# Substitutions in a helical minibinder against a heme biosynthesis enzyme

The starting design was an 86-residue minibinder that laid its first two helices across a mostly helical surface of the target, a heme biosynthesis enzyme from Planctomycetaceae (possibly a single domain of it). All structures and effects on binding described here were computed, and none was measured at the bench.

Target sequence: MSRLEKLKQMLQETPQDSFLRYALALELVKAGETTSGLEALDSLIADDPDYVAAYFQKAQVLAEDEQTVLAREACQAGIVAAKRVGDAHAAGEMTAFLETLED

Starting binder: SNEEKVEFLLERAKDMIEEFAKKMAELPEEKAEKRPIRHRPGVAQFMELLGKYADEEVAAKLKKTMEEGEKEAIAKGDEERKKRKQ

Computed backbone of the complex, before any changes:
């Protein structure tokens, strides 16, 4: 059974588990389903706006897809979320990443 | 379960380092100064997720492995770019 299939199975049992939703989005992107992965990340952020890792992953995926403006926006939102929850390490990582996205 | 989440994170960590190493090897010389930071796997955020589910010893060992893998990938990428210049 693939990781993607296992994550979908686990999500059937706990559909709102933020970790599993995040993990599924990552596997979708890895499989080449970038649009579906981004939609999953957006849905997760809407339901759990303090899930900081989702913002960073979204920014990275958008940057790889050459959508630099959207990548910056996602990264900036992630920095705000990281500061809101007091996660200085996450804020620092995303700030460094943001500095590489100059448009 | 927590055990299943840890298993996913361990496999994800391997994928993250492998992908980073590929990007560093393929990176053009003119972008090398900024692109390592842009492609970095986000180890600090990953360790926070791992810490929620794994014991402290497992998390610390993986963190060290990922940090060493990141440094090695950058160094190998620098070496490959020097070869292409020759």
């Amino acid at each position: 059974m693939s990781r993607l299939e296992k994550l979908k199975q686990m999500l059937q049992e706990t559909p709102q588990d933020s970790f599993l939703r995040y993990a599924l989005a990552l596997e979708l992107v890895k499989a080449g389903e970038t649009t579906s992965g981004l939609e999953a990340l957006d849905s997760l952020i809407a339901d759990d706006p303090d899930y900081v890792a989702a913002y960073f992953q979204k920014a990275q995926v958008l940057a790889e897809d050459e959508q630099t403006v959207l990548a910056r926006e996602a990264c900036q939102a992630g920095i705000v979320a990281a500061k809101r929850v007091g996660d200085a390490h996450a804020a620092g990582e995303m700030t460094a990443f943001l500095e590489t996205l100059e448009d | 379960s927590n055990e299943e989440k840890v298993e996913f994170l361990l496999e994800r960590a391997k994928d993250m380092i492998e992908e980073f190493a590929k990007k560093m090897a393929e990176l053009p010389e003119e972008k090398a100064e900024k692109r390592p930071i842009r492609h970095r796997p986000g180890v600090a955020q990953f360790m926070e997720l791992l810490g929620k589910y794994a014991d402290e010893e497992v998390a610390a060992k993986l963190k060290k492995t990922m940090e060493e893998g990141e440094k090695e990938a950058i160094a190998k990428g620098d070496e490959e770019r020097k070869k292409r210049k020759q």

Binder helix 1 covered a hydrophobic patch around target Phe19, with salt bridges on either side. Helix 2 ran past target Thr100, Glu93 and Phe56. Each mutant was made from the best design so far, initially the starting one.

## Helix 1 and the contacts near target Thr100

The first mutant combined Lys5 to Glu, Ile37 to Met and Arg38 to Val. Lys5 had formed a salt bridge with target Asp17, Ile37 had rested on target Ala96 and Thr100, and Arg38 had hydrogen-bonded to the backbone of target Ala63. The prediction was that this mutant, if tested, would come out far behind the starting design. It could not be placed reliably on the target. Putting a carboxylate beside Asp17 was a plausible cause, though the other substitutions may have contributed.

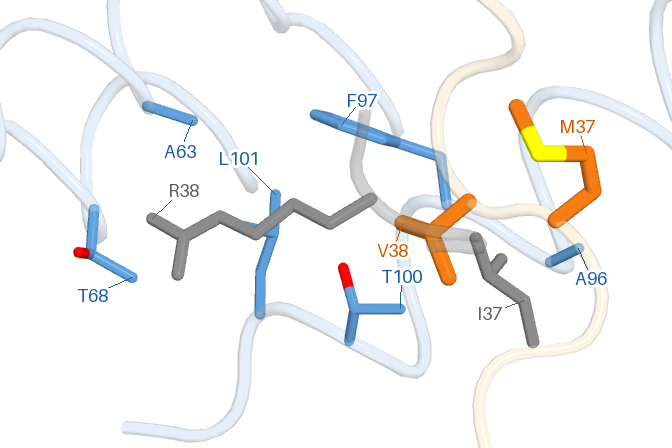
Arg38 to Val and Ile37 to Met laid onto the earlier pose, with old side chains gray, new ones orange and target residues, including Ala63, Ala96 and Thr100, blue. Dashes in these pictures mark polar contacts in a single prediction; the text counts only contacts that most of the models share.

Phe8 to Asn removed a ring that lay against target Arg3, Leu7, Phe19, Ala23 and Glu27. Compared with the starting design, it was predicted to preserve affinity. Asn8 touched only Phe19, while binder Arg35 gained a hydrogen bond to the backbone of target Thr100. Either the ring mattered less than its contacts suggested, or the new bond compensated.

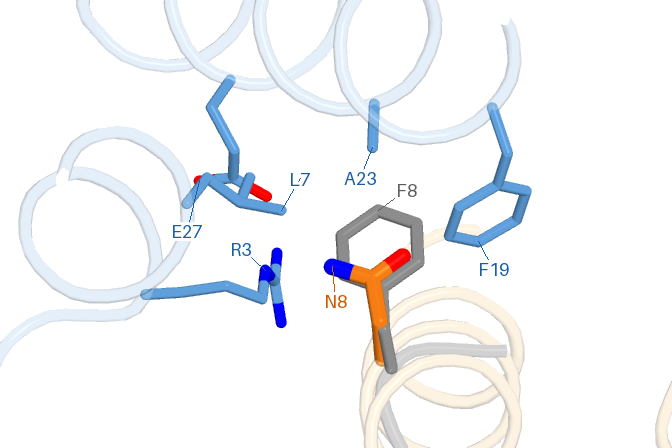
Phe8 to Asn among target Arg3, Leu7, Phe19, Ala23 and Glu27.

Phe8 to Tyr added a hydroxyl to the ring in that same patch. With tyrosine in place, the modelled binder appeared to match the starting design. Tyr8 kept the packing and hydrogen-bonded to target Glu27 and the backbone of target Ala23, perhaps only repaying the cost of taking those polar groups out of water. Phe8 stayed.

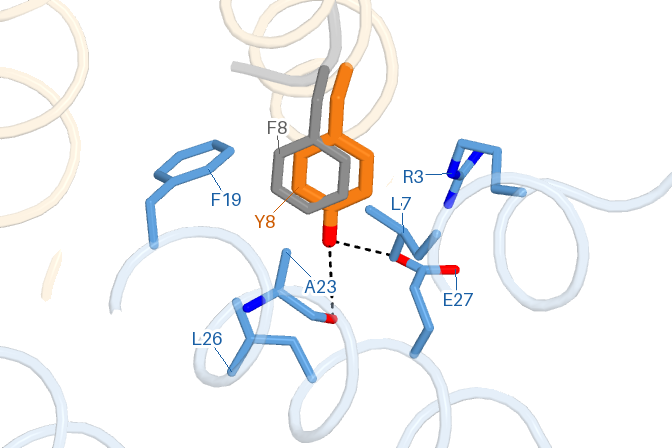
Phe8 to Tyr beside target Phe19, Ala23 and Glu27.

## The patches around target Phe56 and Phe19

Gln45 to Glu put a charge on a side chain that had touched target Phe56 and Ala90, at a position whose backbone bonded to target Glu93. As a result, predicted affinity was neither gained nor lost. Glu45 lay against target Ala53 and Phe56 and bonded to the Ala53 backbone, but binder Val43 and Ala44 lost their backbone bonds to Glu93. It looked like an even trade and was not kept.

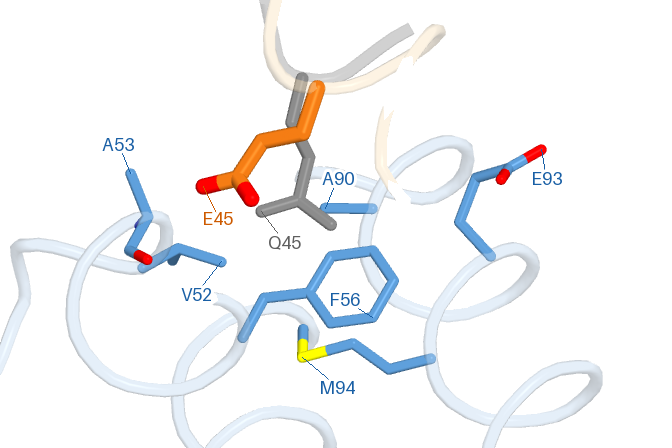
Gln45 to Glu near target Ala53, Phe56, Ala90 and Glu93.

Next came Lys5 to Val, Phe8 to Lys and Glu48 to Lys. Lys5 and Phe8 had both contacted target Phe19, while Glu48 sat near the like charge of target Asp87. Relative to the starting design, the set seemed to strongly disfavor complex formation in the model, and no dependable pose emerged. Losing the bridge to target Asp17 and putting a charge in the hydrophobic patch may have outweighed any attraction to Asp87.

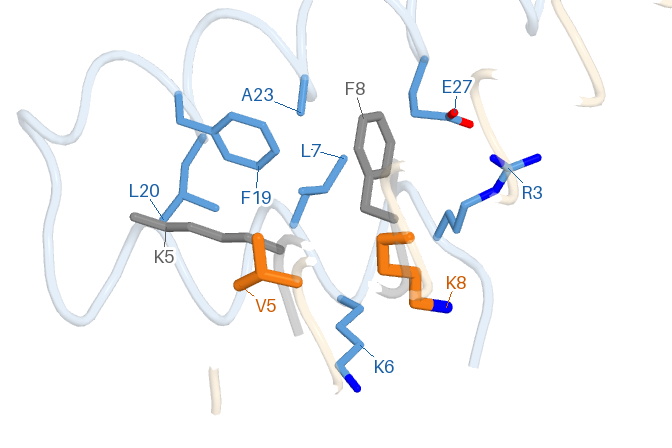
Phe8 to Lys and Lys5 to Val laid onto the earlier pose, near target Arg3, Leu7, Phe19 and Leu20.

Another mutant carried Lys5 to Arg, Arg12 to Leu and Ala44 to Tyr, at positions that had contacted target Asp17, Leu26 and Glu93, respectively. If tested, it would be expected to fall behind the starting design. Its placement was too uncertain for contacts to explain why. Arginine kept the charge, so crowding by Tyr44 was one guess.

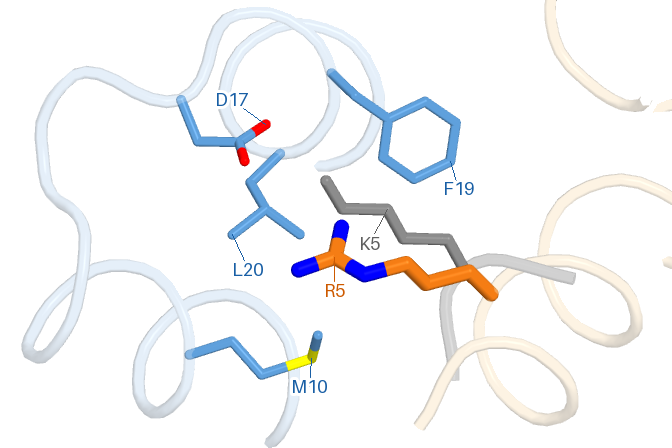
Lys5 to Arg laid onto the earlier pose, beside target Met10, Asp17, Phe19 and Leu20.

Gln45 to Leu replaced the amide next to target Phe56 and Ala90 with a branched hydrocarbon. Compared with the starting design, it was predicted to enhance affinity. Leu45 kept those contacts and the backbone bond to target Glu93, and also reached target Val52 and Ala53. This nonpolar pocket probably suited a side chain that could be buried without needing hydrogen-bond partners. The mutant became the best design so far.

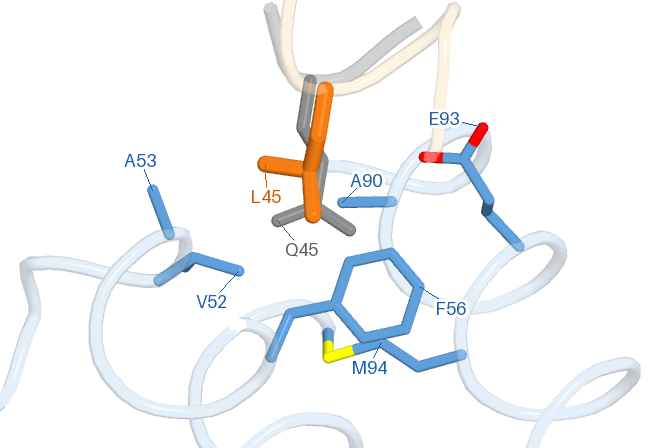
Gln45 to Leu among target Val52, Ala53, Phe56 and Ala90.

Leu45 to Lys then changed the residue filling that pocket. With lysine in place, the binder appeared in the model to fall far short of the best design so far, and it had no well-defined pose. The likely reason was the cost of burying an ammonium group. Glutamate had been about as good as glutamine here, but it had found a backbone hydrogen bond.

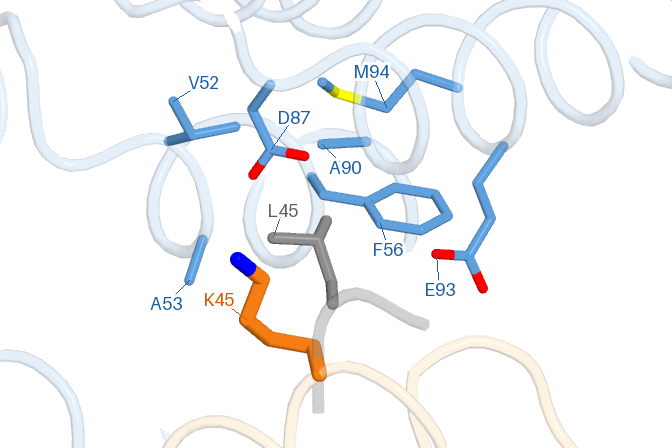
Leu45 to Lys with target Val52, Ala53, Phe56 and Ala90.

## Along helix 2 and its flanks

Arg35 to Leu, Leu45 to Glu and Tyr53 to Leu came together. Arg35 had no lasting target contact, Leu45 occupied the pocket, and Tyr53 leaned on target Phe19. As a result of these substitutions, much predicted affinity was lost. Leu35 stayed free and Leu53 still met Phe19, but Glu45 touched only target Phe56, and binder Val43 and Ala44 lost their bonds to target Glu93. Poorer filling of the pocket probably explained part of the drop.

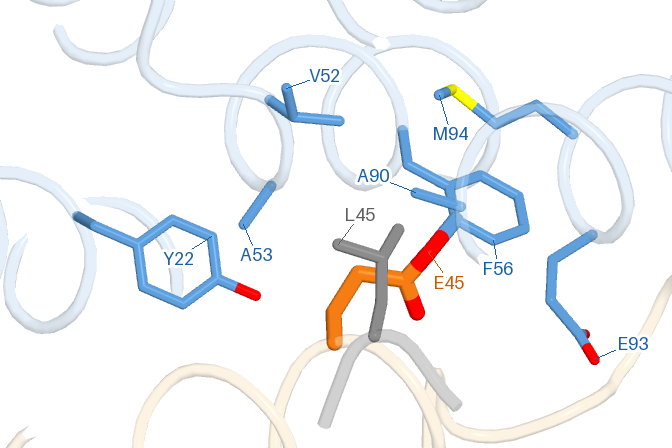
Leu45 to Glu near target Val52, Phe56, Ala90 and Glu93.

The following mutant had Arg38 to Ser, Ala44 to Asn and Leu49 to Phe. Arg38 had lain against target Thr100, the Ala44 backbone had bonded to target Glu93, and Leu49 had touched target Phe19 and Tyr22. Relative to the best design so far, the combination seemed to strongly disfavor the modelled complex. The binder shifted: Asn44 bonded to Glu93 and Phe49 met target Ala53, while Ser38 and binder Ile37 came away from the target. A shorter residue at one end and a bulkier one at the other may have tilted the helix.

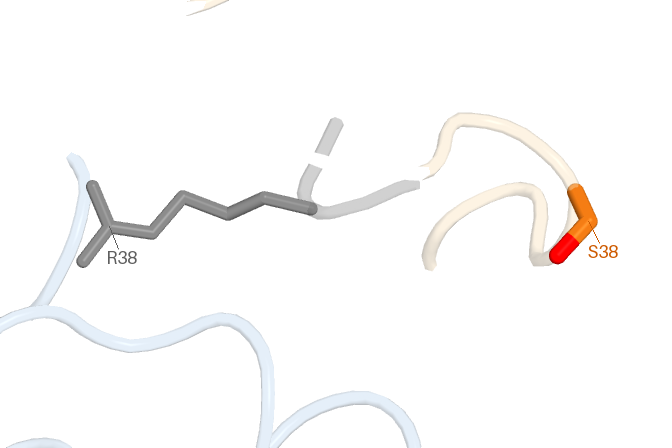
Arg38 to Ser with the old binder laid onto the new pose, and no target residue close enough to draw.

Gly42 to Lys and Ala60 to Thr were then combined with Leu45 to Glu in the pocket. Gly42 had only grazed target Phe56 and Glu93, and Ala60, on helix 3, had no regular partner. If tested, this mutant would be expected to trail the best design so far. Lys42 reached target Phe56, Gln60 and Phe97, Thr60 stayed uninvolved, and Glu45 kept just target Ala53 and Phe56. The added packing apparently did not make up for the leucine.

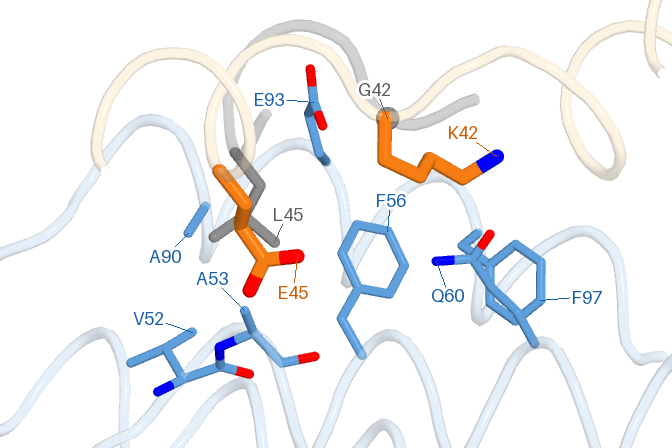
Leu45 to Glu and Gly42 to Lys beside target Ala53, Phe56, Gln60 and Phe97.

Leu9 to Ile, Lys23 to Tyr and Glu48 to Asn altered, respectively, a contact with target Phe19, a salt bridge with target Glu64 and the charge near target Asp87. Compared with the best design so far, they were predicted to reduce affinity. Ile9 still met Phe19, Asn48 hardly reached Asp87, and Tyr23 found no partner. The lost salt bridge was a reasonable suspect, although binder Leu45 also gave up its backbone bond to target Glu93.

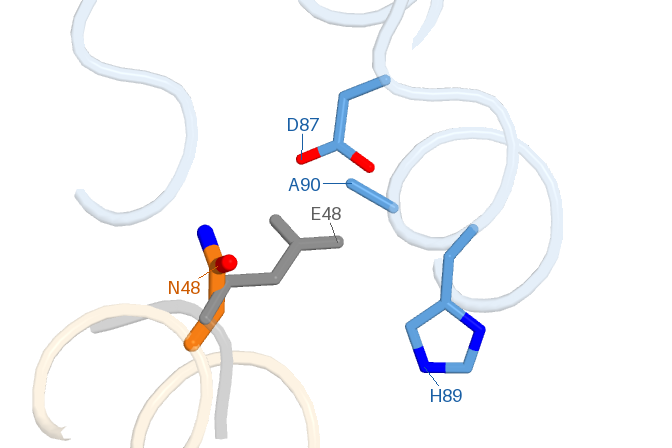
Glu48 to Asn near target Asp87, His89 and Ala90.

Leu10 to Ile, Pro41 to Ala and Phe46 to Leu followed. Pro41 had brushed target Gln60, and the other two had no consistent target contact. With these in place, the binder appeared in the prediction to outbind the best design so far by a wide margin, and all three were carried forward.

Ala41 settled against target Phe56 and Glu93, binder Lys34 reached target Thr100, and binder Arg35 formed a salt bridge with target Glu64. In exchange, binder Val43 and Ala44 lost their bonds to Glu93, Leu45 left target Val52, and binder Glu19 approached the like charge of Glu64. Proline lacks a backbone NH, so replacing it may have let helix 2 seat better. Ile10 and Leu46, still off the interface, may have adjusted the binder's own packing. No mutant separated these effects.

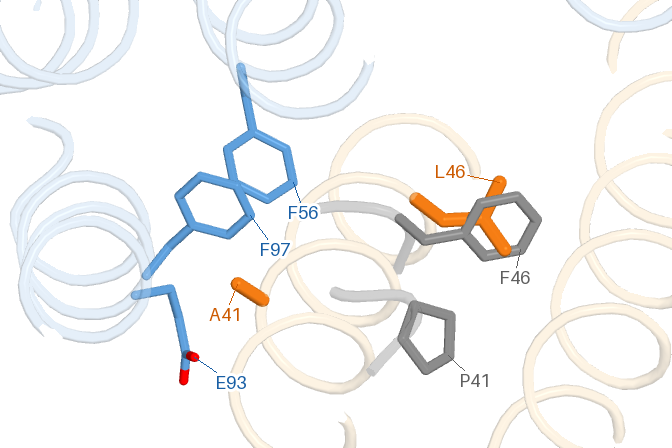
Pro41 to Ala and Phe46 to Leu with the old binder laid onto the new pose, near target Phe56, Glu93 and Phe97.

Ile37 to Val trimmed a carbon from the side chain on target Ala96 and Thr100. As a result, computed affinity neither rose nor fell appreciably. Val37 touched the same residues, suggesting that the smaller branched side chain covered this spot adequately. Ile37 was retained.

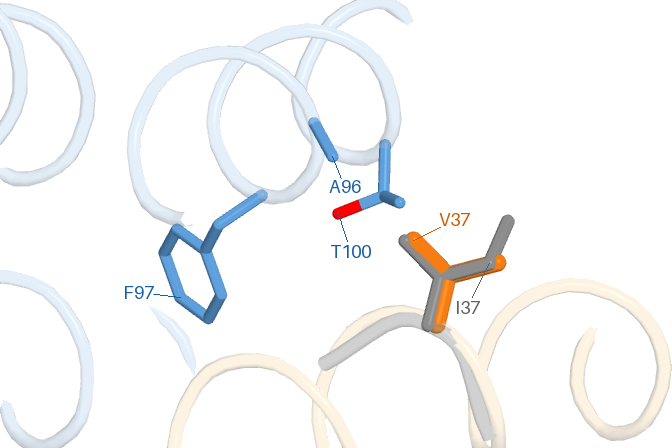
Ile37 to Val against target Ala96, Phe97 and Thr100.

## Around target Asp87 and Arg3

Glu48 to His removed the negative charge beside target Asp87. Relative to the best design so far, it seemed to strongly disfavor complex formation in the model. His48 scarcely touched Asp87, and farther along the helix binder Arg38 swapped its hydrogen bonds to target Thr100 for a salt bridge with target Glu64. The local contacts did not explain so large a loss.

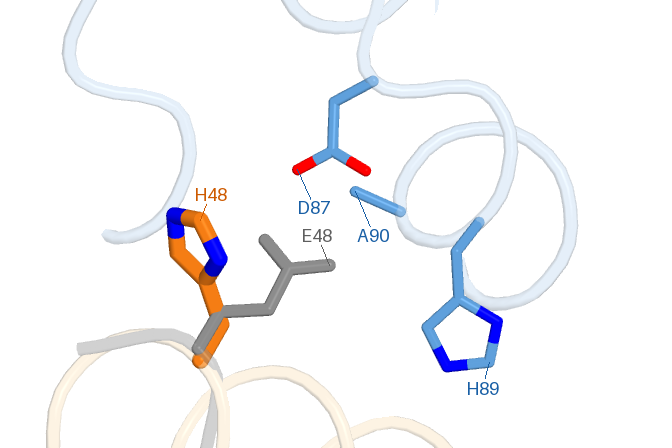
Glu48 to His near target Asp87, His89 and Ala90.

Phe8 to Glu, Arg35 to Lys and Leu45 to Met changed the ring on the target's Phe19 patch, a bridge to target Glu64 and the residue against target Phe56 and Ala90. If tested, the mutant would be expected to finish far behind the best design so far. Glu8 paired with target Arg3 but covered less of the patch, and Met45 additionally reached target Met94. Neither Lys35 nor binder Lys23 bridged to Glu64, which may have contributed alongside the new charge in the patch.

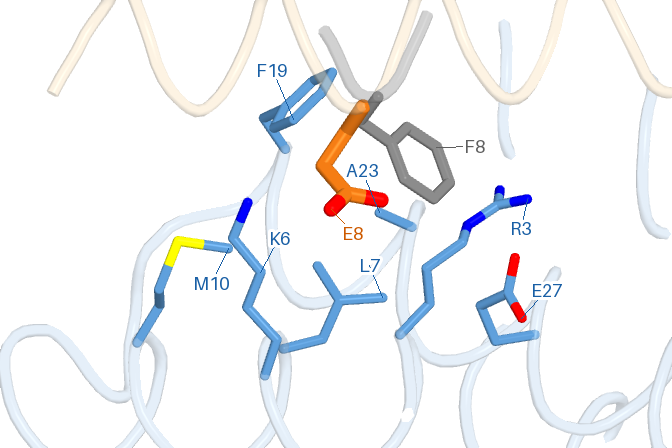
Phe8 to Glu among target Arg3, Leu7, Phe19 and Glu27.

Asp15 to Glu lengthened a side chain that bridged target Arg3 and Lys30 while lying near target Glu27. Compared with the best design so far, it was predicted to preserve affinity. Glu15 kept the same charged neighbors and added packing against Lys30, so length seemed to matter little. Asp15 stayed.

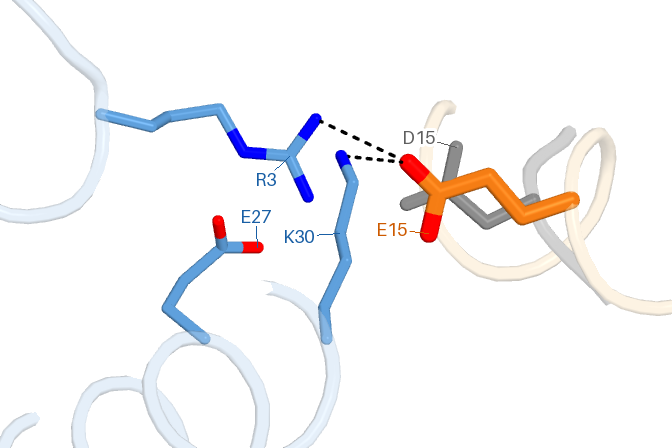
Asp15 to Glu with target Arg3, Glu27 and Lys30.

## The whole interface

The best design overall carried Leu10 to Ile, Pro41 to Ala, Gln45 to Leu and Phe46 to Leu. It was predicted to bind far better than the start, with a confidently modelled interface.

Final binder: SNEEKVEFLIERAKDMIEEFAKKMAELPEEKAEKRPIRHRAGVALLMELLGKYADEEVAAKLKKTMEEGEKEAIAKGDEERKKRKQ

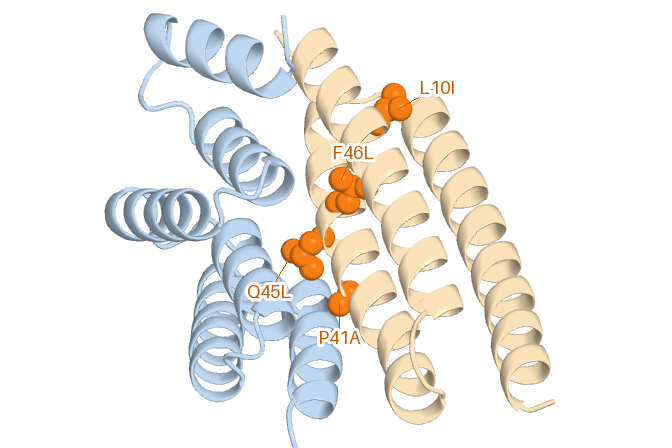
The final complex, with the target pale blue, the binder pale orange and side chains that differ from the start as orange spheres.

The predictions most clearly favored leucine at binder position 45, against target Phe56 and Ala90, and disfavored lysine there. They also favored Ala41 against target Phe56 and Glu93, as a set with Ile10 and Leu46. Near target Thr100, either isoleucine or valine served at position 37, alongside the hydrogen-bonding Arg38.

On helix 1, the favored design kept Lys5 opposite target Asp17 and an acid at position 15 between target Arg3 and Lys30. Its Lys23 joined Arg35 of helix 2 at target Glu64, although these basic residues were only ever changed in combinations. Position 8 accepted phenylalanine, tyrosine or asparagine, while charged residues there appeared only in losing mutants. Overall, the predictions favored nonpolar packing around target Phe56 with the flanking salt bridges intact, and argued against replacing binder Glu48 merely because it sat near another acid.